# Antibody replacements against a PqqD family protein

The target is a PqqD family protein from an Omnitrophica bacterium.

Target sequence: MSPDLFQAKISRNPKVAWQKIEDKIVAVHPEKRRIHIIYDSGVSIWEALAKPKRFEEIVDFILEDYEVGENIVNKDVGNFLKVLKDKELISLEE

Starting Fv, with heavy (HC) and light (LC) chains each numbered sequentially: VH: QVQLVQSGAEVKKPGASVKVSCKASGYTFTNSYMHWVRQAPGQGLEYMGWIYFGIGETNYAQKFQGRVTMTRDTSISTVYMEVRRLRSDDTAVYYCATKVHRIRVWGQGTLVTVSS VL: DIVMTQSPSSLSASVGDRVTITCRASQNVRNRLHWYQHEPGKAPKLLIYAASKLAGGVTSRFSGSGSGTDFTLTISTLQPEDFATYYCLQTRFSQLTFGGGTKVDIK

This is the structural model for those sequences.
């Protein structure tokens, strides 16, 4: 049974090489050898994962920097984390 | 140091529009929200909405839906807030505000006076 | 929309007094509640964020407490520069909402 995104401890996938270039994150999945560009508010979510965090902790981190309402941040963070999971750029632990 | 500099005071007639600018300096606005707040004479602070500078996404308070438009020009680090169909109760000081590295920065305010 | 109710709407106090201002939210805002000080003609100044955290450069005479729906701002020993209007602001919900304000006047 796969860990639930909304309850797991989330971290950057350690096998992914990445670098911040200007205002974007360039990430390379070594096994799939695909390049992924993370930009805009996604950069802030990636930076929140400098240390492993649960979903609500990521939301709290974003809300400290973006005072726009928790319901909007929950939706945006959730959607972005699903994209990162599908691209295998993050790891989930229960 | 981060500064928000707003356009000057304006006098308008009822039914007209006003467009207030807010120029940021000393900061790159890539992942920033700009908020707009107003205060009518003798009244409290009233939240108007925000614009996300990166892609221009906006969220307006319900009271201002349909009358307020916020836009931005990334080449000059400037946001604009327009209020259409002005009424006398739109007379207020309008502020832009943003958060930079956990420090909140406010513009100096723009007085908009609506009178016949 | 959420309603933020401040009490009192105004008060008179002397230098040295302890001042307590309350804010009630119509819905649970957790700790997404902030306190601002405002003088007409100047930009608002953040005092307390996240219900209880002191903003940078703000004197420790100011403190905040509460969570959920009931919040308090306290000025332990009122000083001449503290005569202003104080606002709570909720940022849990996207239509950010100020309270009606509390004007603190000299007695």
């Amino acid at each position: 049974m796969s860990p639930d995104l909304f309850q797991a401890k989330i971290s950057r996938n350690p096998k992914v090489a990445w670098q911040k270039i200007e205002d974007k994150i360039v990430a390379v999945h070594p096994e799939k050898r695909r390049i992924h560009i993370i930009y805009d508010s996604g950069v802030s979510i990636w930076e929140a994962l400098a240390k492993p965090k649960r979903f609500e902790e990521i939301v709290d981190f974003i809300l400290e920097d973006y005072e726009v309402g928790e319901n909007i941040v929950n939706k945006d963070v959730g959607n972005f984390l699903k994209v990162l999971k599908d691209k295998e750029l993050i790891s989930l632990e229960e | 140091q981060v500064q928000l500099v707003q356009s000057g005071a304006e006098v308008k007639k009822p039914g007209a529009s006003v467009k207030v600018s807010c120029k940021a300096s000393g900061y790159t606005f890539t992942n920033s929200y700009m908020h707009w707040v107003r205060q009518a004479p003798g009244q409290g602070l009233e939240y108007m909405g925000w614009i996300y500078f990166g892609i221009g996404e906006t969220n307006y308070a319900q009271k201002f839906q349909g009358r307020v438009t916020m836009t931005r020009d990334t080449s000059i680090s400037t946001v604009y807030m327009e209020v259409r169909r002005l009424r006398s109760d739109d007379t207020a000081v309008y502020y832009c505000a943003t958060k930079v590295h956990r420090i909140r920065v406010w513009g100096q305010g723009t007085l908009v006076t609506v009178s016949s | 929309d959420i309603v933020m109710t401040q009490s009192p709407s105004s008060l008179s106090a002397s230098v040295g007094d302890r001042v307590t201002i309350t804010c009630r939210a119509s819905q649970n805002v957790r700790n997404r509640l902030h306190w601002y000080q405002h003088e007409p003609g100047k930009a608002p100044k953040l005092l307390i964020y996240a219900a209880s955290k002191l903003a940078g450069g703000v004197t420790s005479r100011f403190s905040g407490s509460g969570s959920g729906t009931d919040f308090t701002l306290t000025i332990s020993t009122l000083q001449p520069e503290d005569f202003a209007t104080y606002y709570c602001l909720q940022t849990r919900f996207s239509q950010l909402t100020f309270g009606g304000g509390t004007k603190v006047d000299i007695k």

All structures and outcomes here are computed predictions, unverified by experiment.

## Trial 1: HC N31R, LC T91F/F93M

The starting design, our initial reference, has no reliable pose, so these CDR-H1 and CDR-L3 residues have no defined contacts. Where does the variant stand in binding the target?

Prediction: Ahead, becoming the reference. HC R31 forms a salt bridge with target D23 and hydrogen bonds with S44 and Y66. (Residues without a chain label are the target's.) LC F91 packs against L63, and LC M93 against N71. Charge pairing and nonpolar packing may both help.

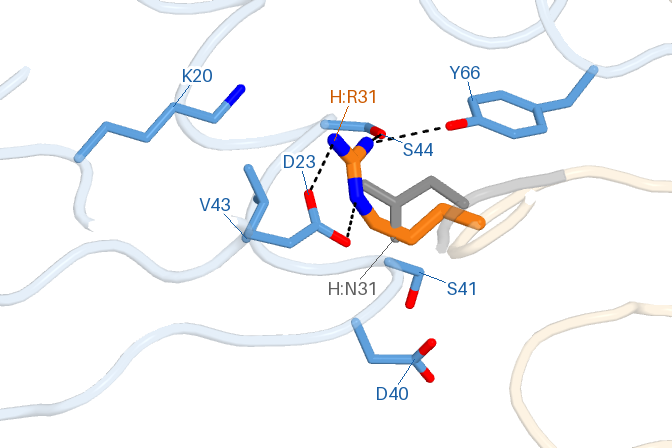
HC N31R near D23, S44 and Y66, with the old side chain gray, the new one orange and target residues blue. Throughout, dashed lines are the polar contacts of just the one model drawn; a bond that most other predictions lack is treated as absent in the text.

## Trial 2: HC K99V, LC F91Q/R92H

HC K99, in CDR-H3, pairs with E67, LC F91 contacts L63, and LC R92 pairs with E70. Is this variant a stronger binder?

Prediction: No, weaker. No dependable pose emerges, perhaps because two positive charges and an aromatic ring go at once.

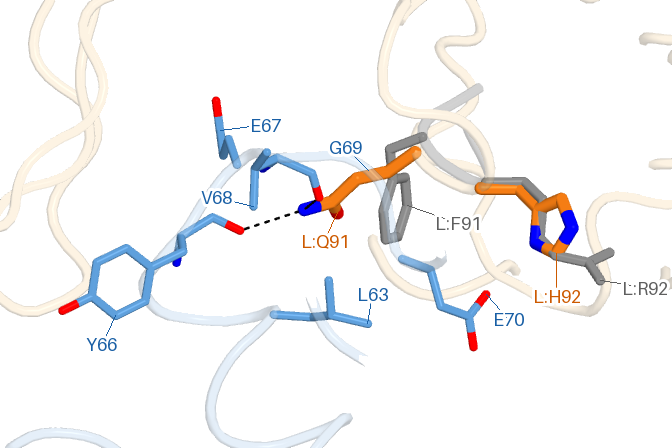
LC F91Q/R92H near L63, E67 and E70.

## Trial 3: LC R32F/Q95P

LC R32, in CDR-L1, bridges to D60 and E70 and touches L63; LC Q95 has no steady contact. Should this count as a downgrade?

Prediction: No, an upgrade, and the new reference. LC F32 rests on L63, while LC R30 takes over the D60 bridge. LC P95 makes no lasting contact but might stiffen its loop.

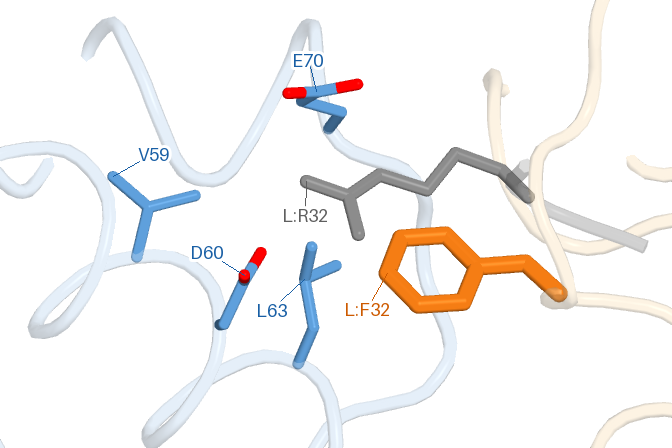
LC R32F near D60, L63 and E70.

## Trial 4: HC R31N, LC F91S

HC R31 pairs with D23, and LC F91 now lies against E67. Suppose both are swapped: is that an upgrade for binding?

Prediction: No, a downgrade. HC N31 makes hydrogen bonds to S44 and Y66 but no salt bridge. LC S91 still touches E67, though its smaller surface probably packs less well.

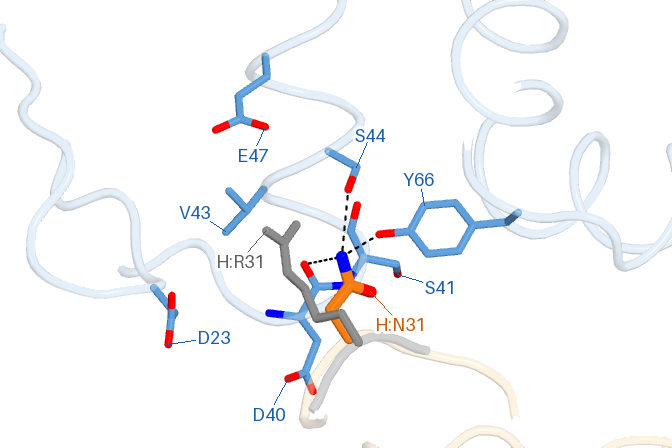
HC R31N near D23, S44 and Y66.

## Trial 5: HC R31S/S32Y, LC R92L

HC R31 pairs with D23 and LC R92 with E70; HC S32 has no steady partner. Does binding go down?

Prediction: No, it goes up, and the variant becomes the reference. HC S31 hydrogen-bonds to D40, HC Y32 makes no stable contact, and LC L92 keeps the packing and backbone bond with E70. LC F91 gains contacts with L63 and G69, which may offset the lost salt bridges.

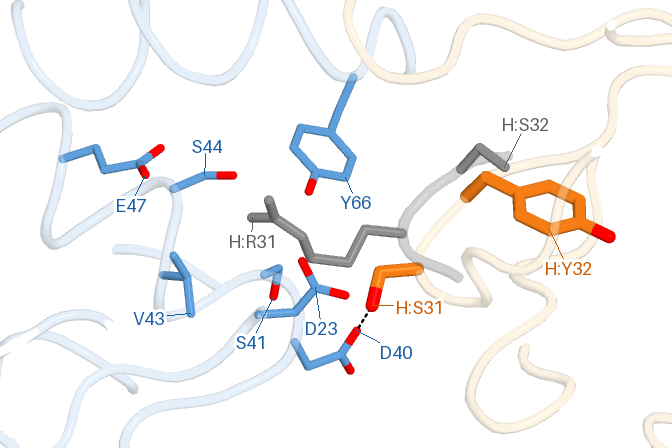
HC R31S/S32Y near D23, D40 and Y66.

## Trial 6: HC K99Y, LC F32Y

HC K99 binds E67 and the E64 backbone, while LC F32 covers D60 and L63. How does the variant compare with the reference?

Prediction: Far behind, without a reliable pose. Losing the positive charge beside an acidic patch is a plausible cause, though the added LC hydroxyl may contribute.

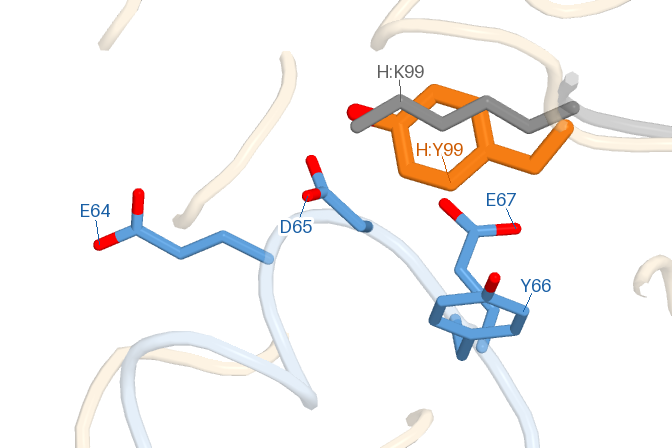
HC K99Y near E64, D65 and E67.

## Trial 7: HC H35Y, LC M93V/S94R

HC H35 grazes E67 and V68, LC M93 contacts E70 and N71, and LC S94 hydrogen-bonds to the V68 backbone. Is binding stronger?

Prediction: No, much weaker. The model finds no convincing pose; the larger tyrosine and arginine may crowd the target's E67–G69 loop.

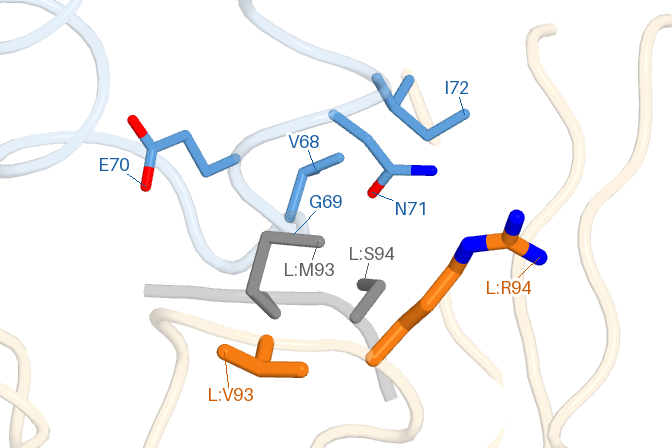
LC M93V/S94R near V68, E70 and N71.

## Trial 8: HC K99N, LC L96I

HC K99 pairs with E67, and LC L96 packs against V68. Is this a downgrade?

Prediction: Yes, a large one. HC N99 hydrogen-bonds to E67 and the E64 and D65 backbones, while LC I96 only brushes E67. Neutral hydrogen bonds may be a poor substitute for lysine's charge, although the V68 packing is lost too.

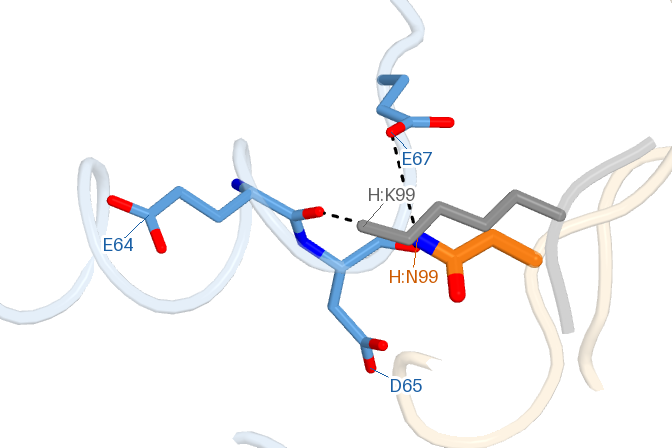
HC K99N near E64, D65 and E67.

## Trial 9: HC R104E, LC S94A

HC R104, in CDR-H3, also pairs with E67; LC S94 bonds to V68 and N71 and touches I72. Would these replacements improve binding?

Prediction: No, they worsen it greatly. HC E104 puts a negative charge beside E67, and LC A94, lacking a hydroxyl, hardly reaches the target. Both repulsion and lost hydrogen bonds probably matter.

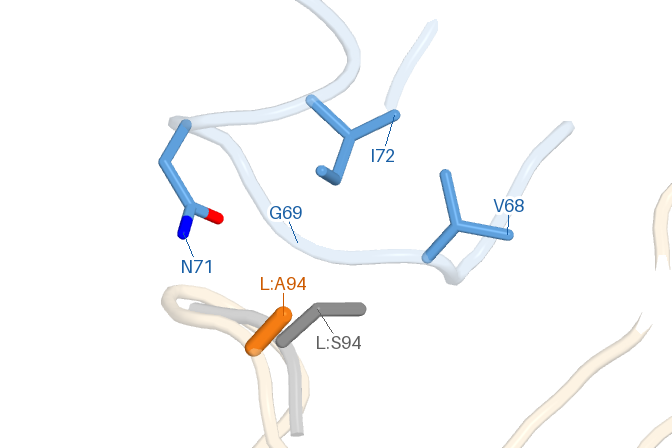
LC S94A near V68, N71 and I72.

## Trial 10: HC R104G, LC R30K

HC R104 bridges to E67, and LC R30 to D60 and E70. Does binding drop?

Prediction: Yes, sharply. LC K30 keeps both bridges, whereas HC G104 loses contact. That points tentatively to the missing HC arginine, though LC F91 and LC M93 also lose contacts.

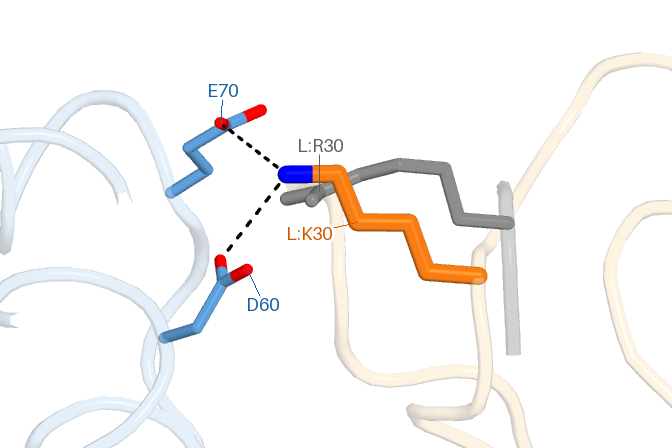
LC R30K near D60 and E70.

## Trial 11: HC Y33Q, LC F32L

HC Y33, in CDR-H1, lies against Y66 and V68, and LC F32 against D60 and L63. Where does this variant stand?

Prediction: Far behind the reference. HC Q33 keeps both neighbors and bonds to the D65 backbone, but LC L32 loses steady contact. Broad aromatic rings may fill these surfaces better.

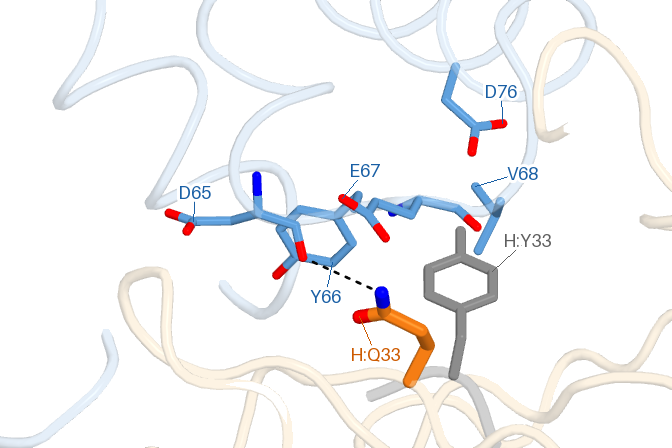
HC Y33Q near D65, Y66 and V68.

## Trial 12: HC S31R, LC L96N

HC S31 hydrogen-bonds to D40, and LC L96 touches V68. Is the variant a stronger binder?

Prediction: Yes, stronger, and it becomes the reference. HC R31 bridges to D23 and E47 despite the nearby positive K20, and LC N96 bonds to the E67 backbone. Either could explain the gain; Trial 5 may have improved in spite of losing this arginine.

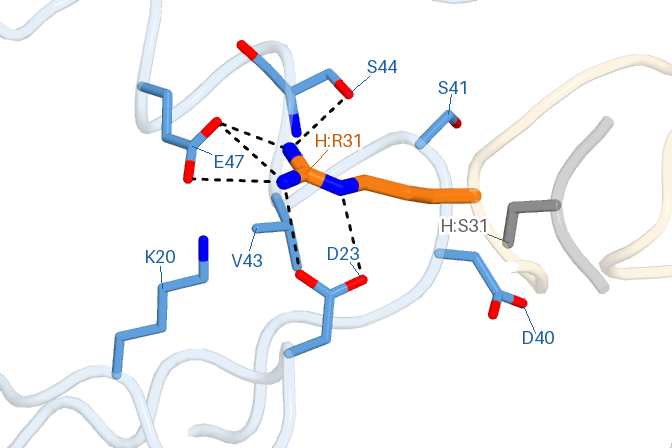
HC S31R near K20, D23 and E47.

## Trial 13: HC T30F, LC L92N

HC T30, in CDR-H1, hydrogen-bonds to D40; LC L92 packs against E70 and bonds to its backbone. Is this a step down?

Prediction: Yes, a large one. HC F30 cannot supply the hydrogen bond and only skims D23. LC N92 keeps the backbone bond but loses the packing. Both losses plausibly count.

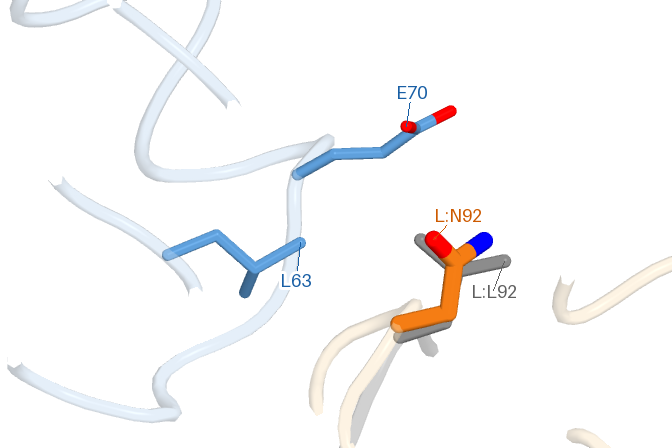
LC L92N near L63 and E70.

## Trial 14: LC H34N/L92R

LC H34, in CDR-L1, hydrogen-bonds to E67, and LC L92 rests on E70. Would swapping both be an upgrade?

Prediction: Yes, an upgrade that becomes the reference. LC N34 preserves the E67 bond. LC R92 retains leucine's contacts and adds a salt bridge to E70, a likely benefit, although leucine also serves in an improved design.

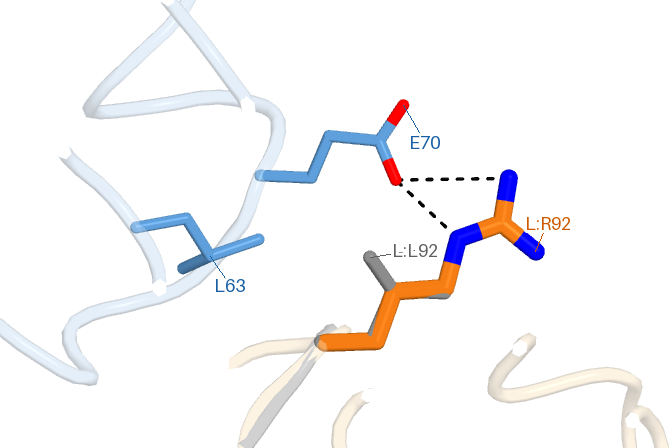
LC L92R near L63 and E70.

## Trial 15: HC R104K, LC F32Y/F91T

HC R104 pairs with E67, LC F32 covers D60 and L63, and LC F91 spans L63, E64 and E67 while bonding backbone to backbone with G69. Does binding decline?

Prediction: Yes, it declines. HC K104 keeps its bridge and LC Y32 adds a D60 hydrogen bond, but LC T91 touches only E67. The lost ring at LC 91 seems the likeliest cause.

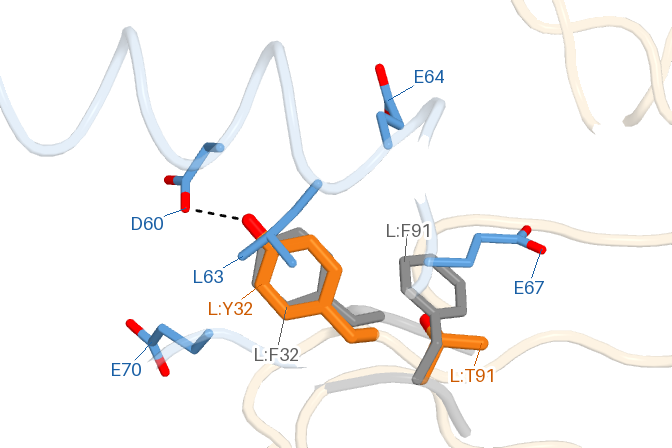
LC F32Y/F91T near D60, L63, E64 and E67.

## Trial 16: LC R92T/N96D

LC R92 pairs with E70, and LC N96 bonds to the E67 backbone. How does this variant compare?

Prediction: Far behind, with no trustworthy pose. Removing a positive charge and adding a negative one probably suits this acidic surface poorly.

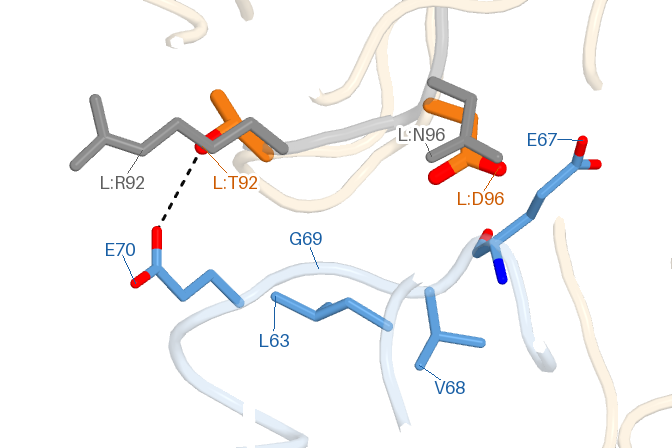
LC R92T/N96D near E67, V68 and E70.

## The best design

The Trial 14 variant is best overall, with a confidently modelled interface and far better predicted binding than the start. It carries HC N31R/S32Y and LC R32F/H34N/T91F/F93M/Q95P/L96N.

Final sequence: VH: QVQLVQSGAEVKKPGASVKVSCKASGYTFTRYYMHWVRQAPGQGLEYMGWIYFGIGETNYAQKFQGRVTMTRDTSISTVYMEVRRLRSDDTAVYYCATKVHRIRVWGQGTLVTVSS VL: DIVMTQSPSSLSASVGDRVTITCRASQNVRNFLNWYQHEPGKAPKLLIYAASKLAGGVTSRFSGSGSGTDFTLTISTLQPEDFATYYCLQFRMSPNTFGGGTKVDIK

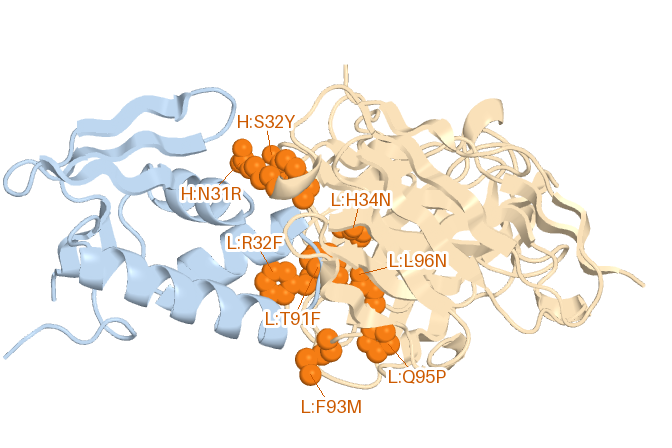
The final complex, with the target pale blue, the binder pale orange and side chains differing from the start as orange spheres.

## What this target wants

The predictions favor positive side chains facing the acidic helices and loop from D60 to E70. HC K99 and HC R104 converge on E67, HC R102 meets D65, and LC R30 and LC R92 meet D60 and E70. At a second patch, HC R31 reaches D23 and E47, though serine is tolerated there.

They also favor aromatic packing: LC F32 and LC F91 against L63, and HC Y32, HC Y33 and HC W50 over Y66, V68 and I72. Compact polar residues suit the hydrogen-bonding positions: HC T30 to D40, LC N34 and LC N96 to E67, and LC S94 to the V68 backbone.

The modelled outcomes argue against removing charge at HC 99 or HC 104, placing acids near E67, shrinking the aromatic residues, or putting bulky groups at HC 30, HC 35 or LC 94. Every trial combines replacements, so each single-position preference remains an inference.